A helical minibinder for an MmcQ/YjbR family protein

The site on this MmcQ/YjbR family DNA-binding protein from Bacillota poses a mixed chemical problem. Aromatic rings and methionines offer a surface to bury, but among them lie lysines, an arginine and histidines, many on loops. A binder must cover the nonpolar parts without stranding the polar ones.

Target sequence: MTFQETISAYIQERYQITPDFPFKKHPDYLVFRHPRNAKWFALIMPLDAQLLGATENKQLTILTVKLAPELIALLKNQPGYFPAYHMNKEHWLSLSEEIPLSQVFSFIDESYQRSY

Starting sequence of the 66-residue binder: QDRVRRYKSKIDEILELARRFGQDPDQIEDELSFLLSLIKSPSGSIDDEEVEEFLFNIERRVFRSQ

The two are predicted to dock like this:
């Protein structure tokens, strides 16, 4: 399964949430909303790796989640993490598929709870 | 054309309305920041129809919260 499919399956199994597609012409831009308040807690989209500071010319699938600012400050310069590209960098962090899935799932859970 | 400047004025108006009358101005701000970033991005090519539909849906949510 792809990174996108793995994350979508986790969120569906754990939270019973399917993604929204805010743009019809971009079905690869996924948004997950908390059912209580419709707040975004996870975004999945393709980004050119060069936009994230990589030297490789390739497309990456990126997950963006809402985390505590002190955790973002610790992680944002670590391999596989990036300052949020399209979201407020103080409250959101982007990560790639090189991050172990157990950590990815933990950050999704934190983002869900912070959006409660 | 200067798409960014054209849409930024509309986005700022909606943000002002959301701050005055919205139930969740922080979420509206996150959504509008996302949209503006896509408008600025050469690789995140979205057309005017997509932008205008996104903005219309946000405006309805802001007015409904009144």
């Amino acid at each position: 399964m792809t990174f996108q499919e793995t994350i979508s399956a986790y969120i569906q199994e754990r939270y019973q949430i399917t993604p929204d597609f805010p743009f019809k012409k971009h079905p690869d831009y996924l948004v997950f909303r908390h059912p209580r308040n419709a707040k975004w807690f996870a975004l999945i989209m393709p980004l050119d790796a060069q936009l994230l500071g990589a030297t490789e010319n390739k497309q990456l699938t990126i997950l963006t989640v809402k985390l505590a600012p002190e955790l973002i400050a610790l992680l944002k310069n670590q391999p596989g993490y990036f300052p949020a590209y399209h979201m407020n960098k103080e409250h959101w962090l982007s990560l790639s598929e090189e991050i172990p899935l157990s950590q990815v799932f933990s950050f999704i859970d934190e983002s869900y709870q912070r959006s409660y | 054309q200067d798409r960014v400047r054209r849409y930024k004025s509309k986005i700022d108006e909606i943000l002002e309305l959301a701050r005055r009358f919205g139930q969740d101005p922080d979420q509206i701000e996150d959504e509008l920041s996302f949209l503006l970033s896509l408008i600025k991005s050469p690789s995140g090519s979205i057309d005017d129809e997509e932008v205008e539909e996104f903005l219309f849906n946000i405006e309805r949510r802001v007015f409904r919260s009144q």

All structures here are modeled, and every verdict on binding is a prediction drawn from the modeled interface, not a measurement. The binder meets the target through its second and third helices and nearby loops. Each mutant is made from, and compared with, the best design so far, called the parent.

The first mutant combines D30->S and F34->H, which per the model probably impairs recognition severely. In the parent, D30 lies against the target's M87 and W92, while F34 nestles among its F23, W40, L43, M45, H86 and M87. The mutant cannot be placed reliably. A polar imidazole may suit that greasy pocket poorly, but the shortened residue 30 could also be responsible.

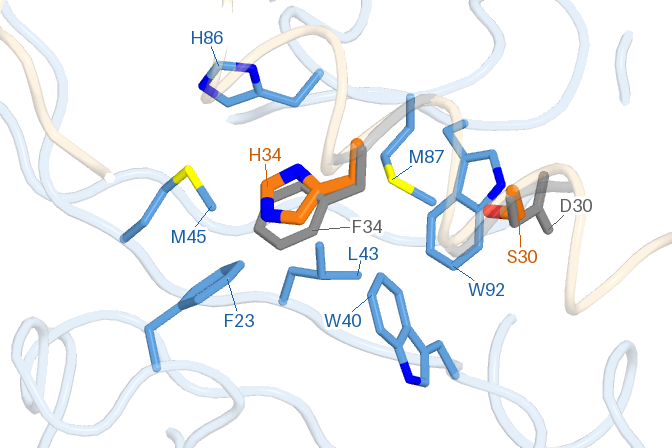
F34->H and D30->S laid onto the parent's pose near target F23, W40, M87 and W92, with old side chains gray, new ones orange and target residues blue. Here and below, any dashes link polar atoms that lie close in one sampled model; a bond that most other predictions lack is treated as absent in the text.

The pair F34->L and L38->I is a non-event for predicted binding. Leucine keeps the target's W40, M45 and H86 but loses F23, L43 and M87, and isoleucine gives up H86. New polar links, from binder E50 to target H26 and binder E53 to target K24, may offset the thinner packing. The parent stays.

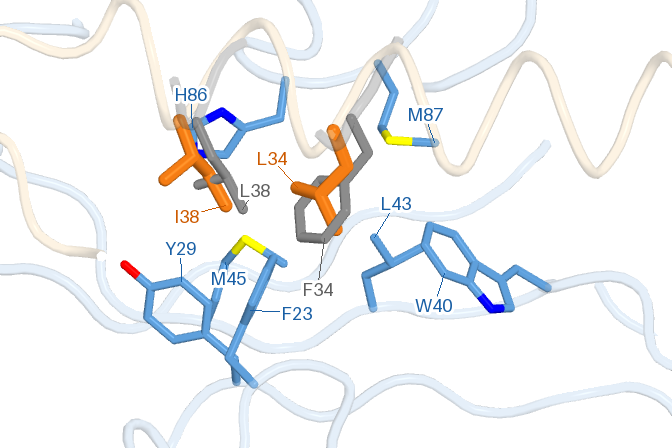
F34->L and L38->I with target F23, Y29, W40, M45 and H86.

With F34->Y and E49->R, computed binding persists essentially unchanged, and neither is kept. Tyrosine touches the same target residues as phenylalanine, suggesting room for a hydroxyl. Binder residue 49, which only grazed the target's K25, now has no lasting partner.

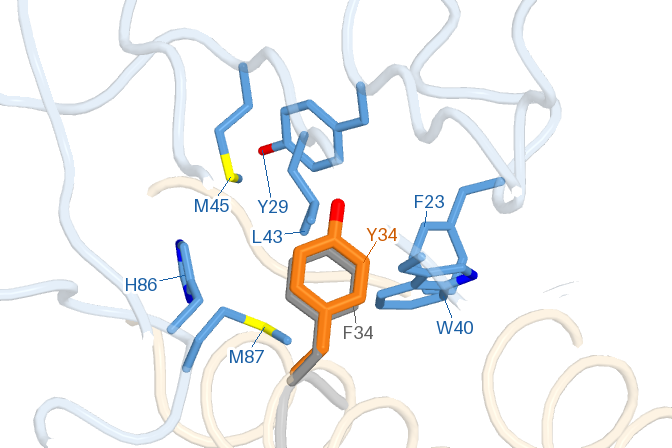
F34->Y with target F23, W40, L43, M45, H86 and M87.

According to the model, S33->N with F54->W probably weakens recognition. Residue 33 stays marginal, and the tryptophan retains the target's F23 and W40 but loses P22. The salt bridge from binder E31 to target R33 also disappears, as does some packing by binder L35 and L38. The bulkier ring may unsettle its neighbors.

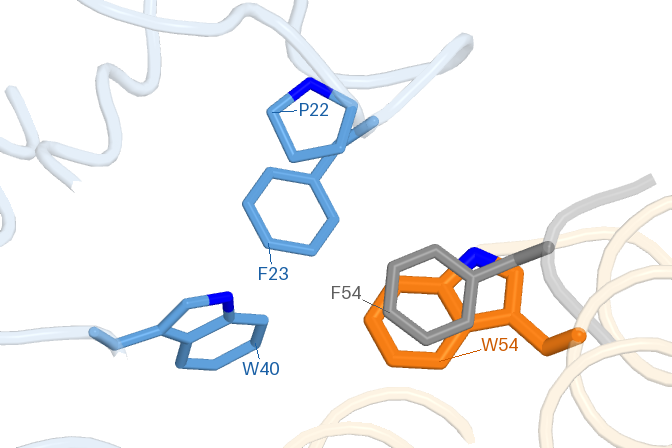
F54->W with target P22, F23 and W40.

The combination of D30->L and F34->Y reads as a loss for predicted binding. Leucine adds the target's W40 to its contacts, but the tyrosine no longer reaches H86 or M87. Since tyrosine was tolerated earlier, suspicion falls on removing the aspartate, whose charge may suit this basic site.

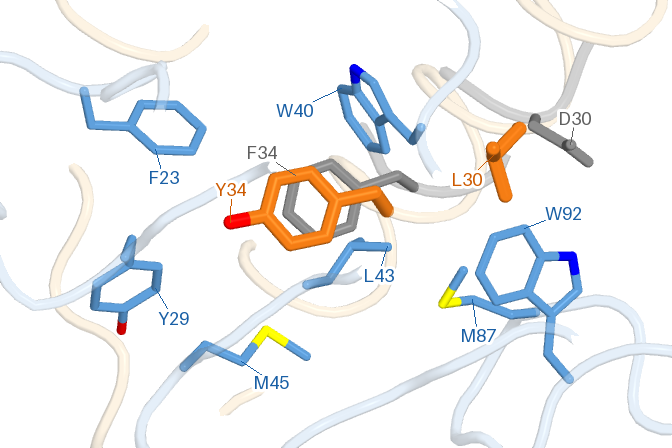
F34->Y and D30->L with target F23, W40, M87 and W92.

On introducing D30->G and L35->A, modeled binding deteriorates sharply, and no dependable arrangement emerges. The mutations strip away side chains that rested on the target's M87 and W92 and on its F23, respectively. Glycine may also destabilize the second helix.

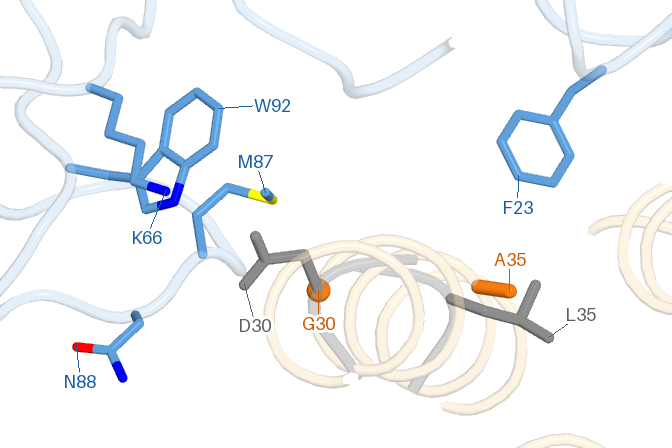
D30->G and L35->A with target F23, M87 and W92.

The model indicates that E31->N with S45->A probably does heavy damage to recognition, leaving the binder's position uncertain. Glutamate paired with the target's R33 and leaned on W40, whereas asparagine is shorter and neutral. Binder S45 bonded to target H26 through its backbone, which alanine shares, so position 31 is the likelier cause.

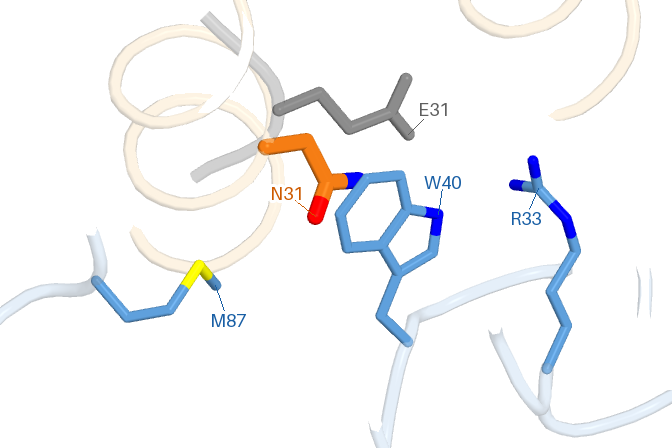
E31->N with target R33, W40 and M87.

Taken together, D24->N and L38->K count as a predicted loss. Residue 24 trades contact with the target's K39 for a hydrogen bond to the backbone of N37. The lysine bonds to target Y29 but leaves F23. Both mutations make the binder more positive, which may be unwelcome beside so many lysines.

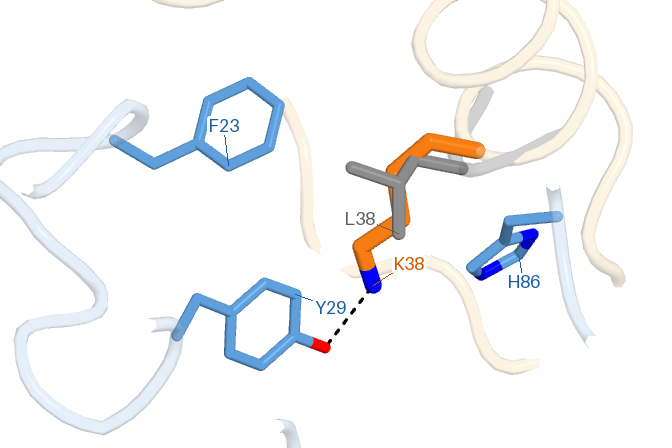
L38->K with target F23, Y29 and H86.

With I46->N and E53->D, expected binding declines. Isoleucine sat against the target's F23 and H26, which asparagine merely brushes, and binder L35 and L38 lose some packing too. Salt bridges form from binder D53 to target K24 and binder D30 to target K66, but apparently cannot repay the lost nonpolar contact.

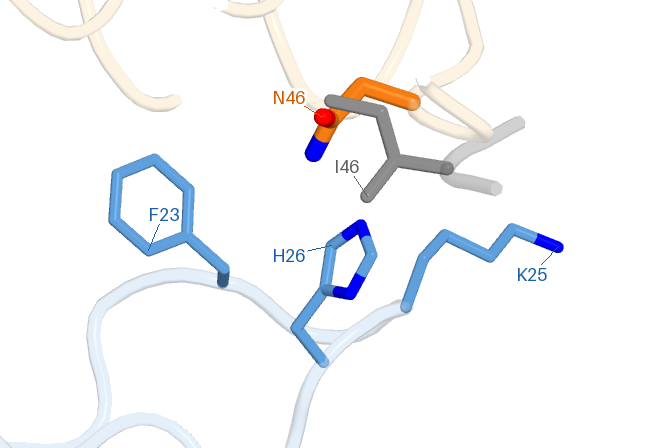
I46->N with target F23, K25 and H26.

Per the model, D30->S with E31->D probably impairs recognition greatly, and the complex is again poorly defined. Aspartate preserves the charge at 31 but may be too short to reach the target's R33 while covering W40. D30->S also featured in an earlier collapse, so the blame cannot be divided.

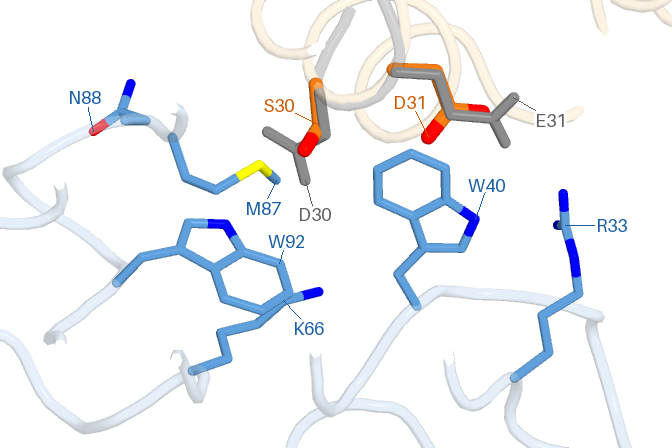
D30->S and E31->D laid onto the parent's pose near target R33, W40, M87 and W92.

The pairing of S45->M and R61->L is a setback for computed binding. Methionine keeps the backbone bond to the target's H26, and leucine removes a positive charge near its R33, which looks harmless or helpful. Binder L35 and L38 do slip off target F23 and Y29, respectively, but the mutated residues' own contacts do not explain the result.

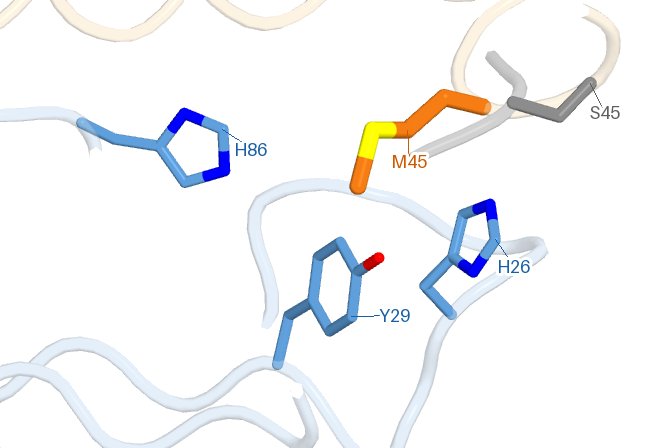
S45->M with target H26, Y29 and H86.

With S37->A and F54->Y, predicted binding improves, and this mutant becomes the parent. Alanine stays against the target's H86 without serine's hydrogen bond, and tyrosine keeps F23 while releasing P22 and W40. Elsewhere, binder D30 and E53 form salt bridges with target K66 and K24, and binder Q27 shifts to the backbone of target N37. As both mutated residues lose contacts, the benefit may come from this resettling or from alanine's preference for helices.

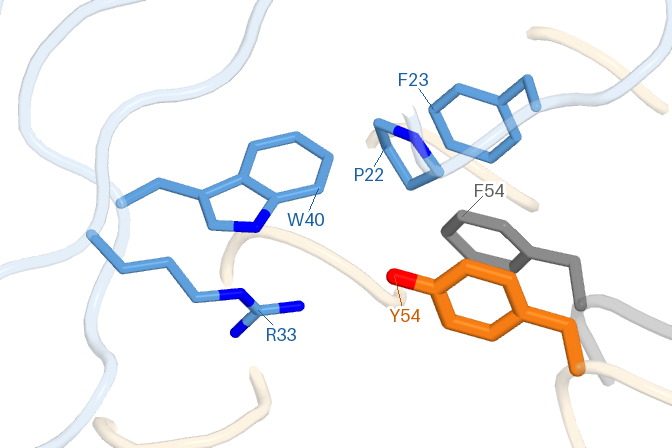
F54->Y with target P22, F23, R33 and W40.

In the model, E31->Q with L38->F probably cripples recognition. The phenylalanine extends beyond the target's F23 to H26 and Y29, and glutamine still covers W40, but the salt bridge to R33 is gone. Because glutamine nearly matches glutamate in shape, the missing charge is a plausible cause, though the larger ring may contribute.

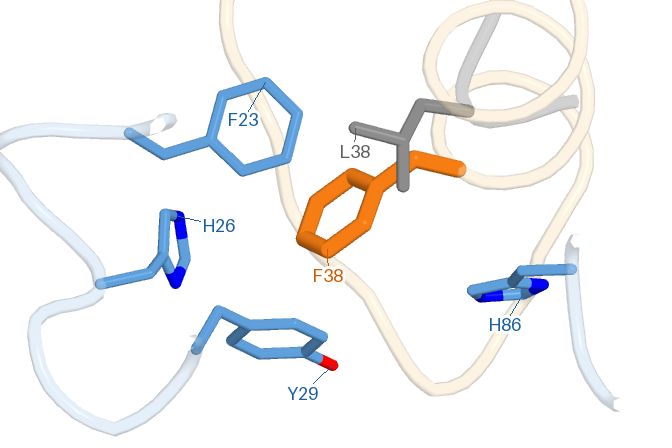
L38->F with target F23, H26, Y29 and H86.

The pair Q27->N and S45->E registers as a gain for predicted binding, and both are carried forward. Asparagine exchanges the bond to the target's N37 backbone for contact with K39, which loses a salt bridge to binder D24. Residue 45 now bonds to target H26 through its side chain rather than its backbone. A carboxylate plausibly suits that histidine, although neither mutation is tested alone.

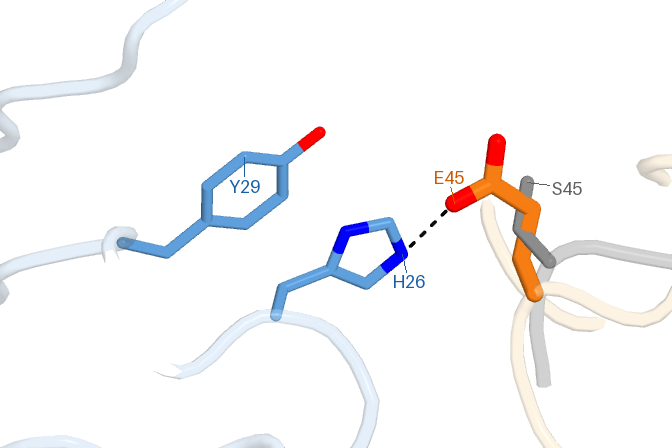
S45->E with target H26 and Y29.

After L38->M and Y54->F, modeled binding holds about level, and the parent is retained. Methionine touches the target's F23 as leucine did, and phenylalanine regains W40. Binder E45 adds hydrogen bonds to target Y29 and Y85, without evident net benefit.

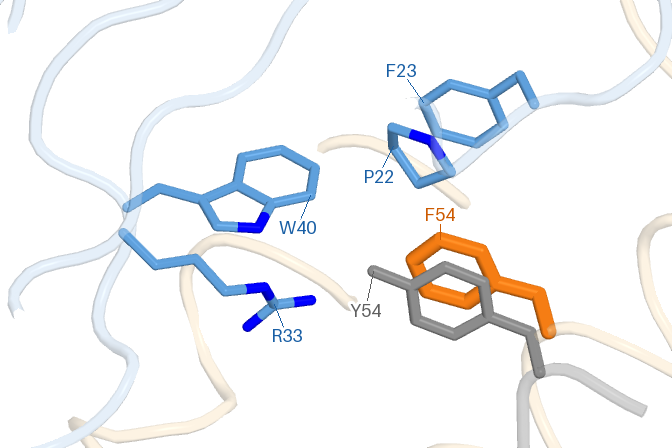
Y54->F with target P22, F23, R33 and W40.

By the model's account, L38->E with E50->D probably weakens recognition drastically. Residue 38 abandons the target's F23 for hydrogen bonds to H26 and H86. The shortened residue 50 also leaves F23, while bonding to the backbone of target K24 and K25. Other binder residues move onto F23, but the cost of desolvating a carboxylate at 38 may outweigh the new contacts.

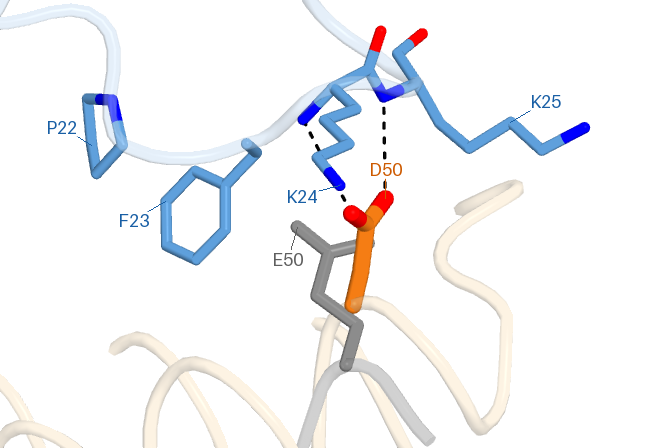
E50->D with target P22, F23, K24 and K25.

The combination of E29->R and L38->M is a gain for expected binding, and both are kept. Binder residue 29 has no persistent target partner before or after, and methionine preserves the contact with target F23. Binder E45 acquires hydrogen bonds to target Y29 and H86, plus a backbone bond to H26. A similar network accompanied M38 in a neutral mutant, so the contacts do not fully explain the gain; R29 or the retained Y54 may matter.

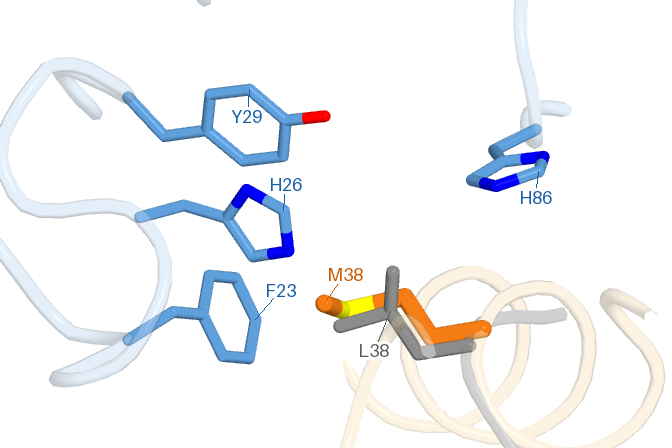
L38->M with target F23, H26, Y29 and H86.

This last mutant is the best overall, with a confidently modeled interface and predicted binding far better than at the start. It carries Q27->N, E29->R, S37->A, L38->M, S45->E and F54->Y.

Final sequence: QDRVRRYKSKIDEILELARRFGQDPDNIRDELSFLLAMIKSPSGEIDDEEVEEYLFNIERRVFRSQ

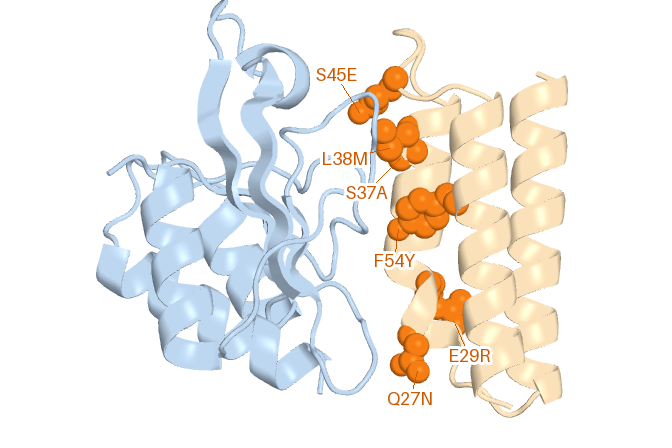
The final complex, with the target pale blue, the binder pale orange and side chains that differ from the start as orange spheres.

For this target, the predictions favor a nonpolar center bordered by acids. Binder position 34 fills the pocket around target W40, L43 and M45 with phenylalanine, and tyrosine or leucine can be tolerated. Target F23 is best covered by leucine or methionine at 38, isoleucine at 46 and tyrosine or phenylalanine at 54, while alanine suffices at 37 beside target H86.

Around this center, the predictions favor binder D30 near target K66 and W92, and E31 against target R33 and W40; every mutant that alters either fares worse. Binder E45 serves target H26, Y29, Y85 and H86, while binder E50 and E53 engage target K24. The models argue against shortening or neutralizing the acids at 30 and 31, and against histidine at 34, a charge at 38, asparagine at 46 or tryptophan at 54. Since every mutation comes with a partner, these preferences remain inferences.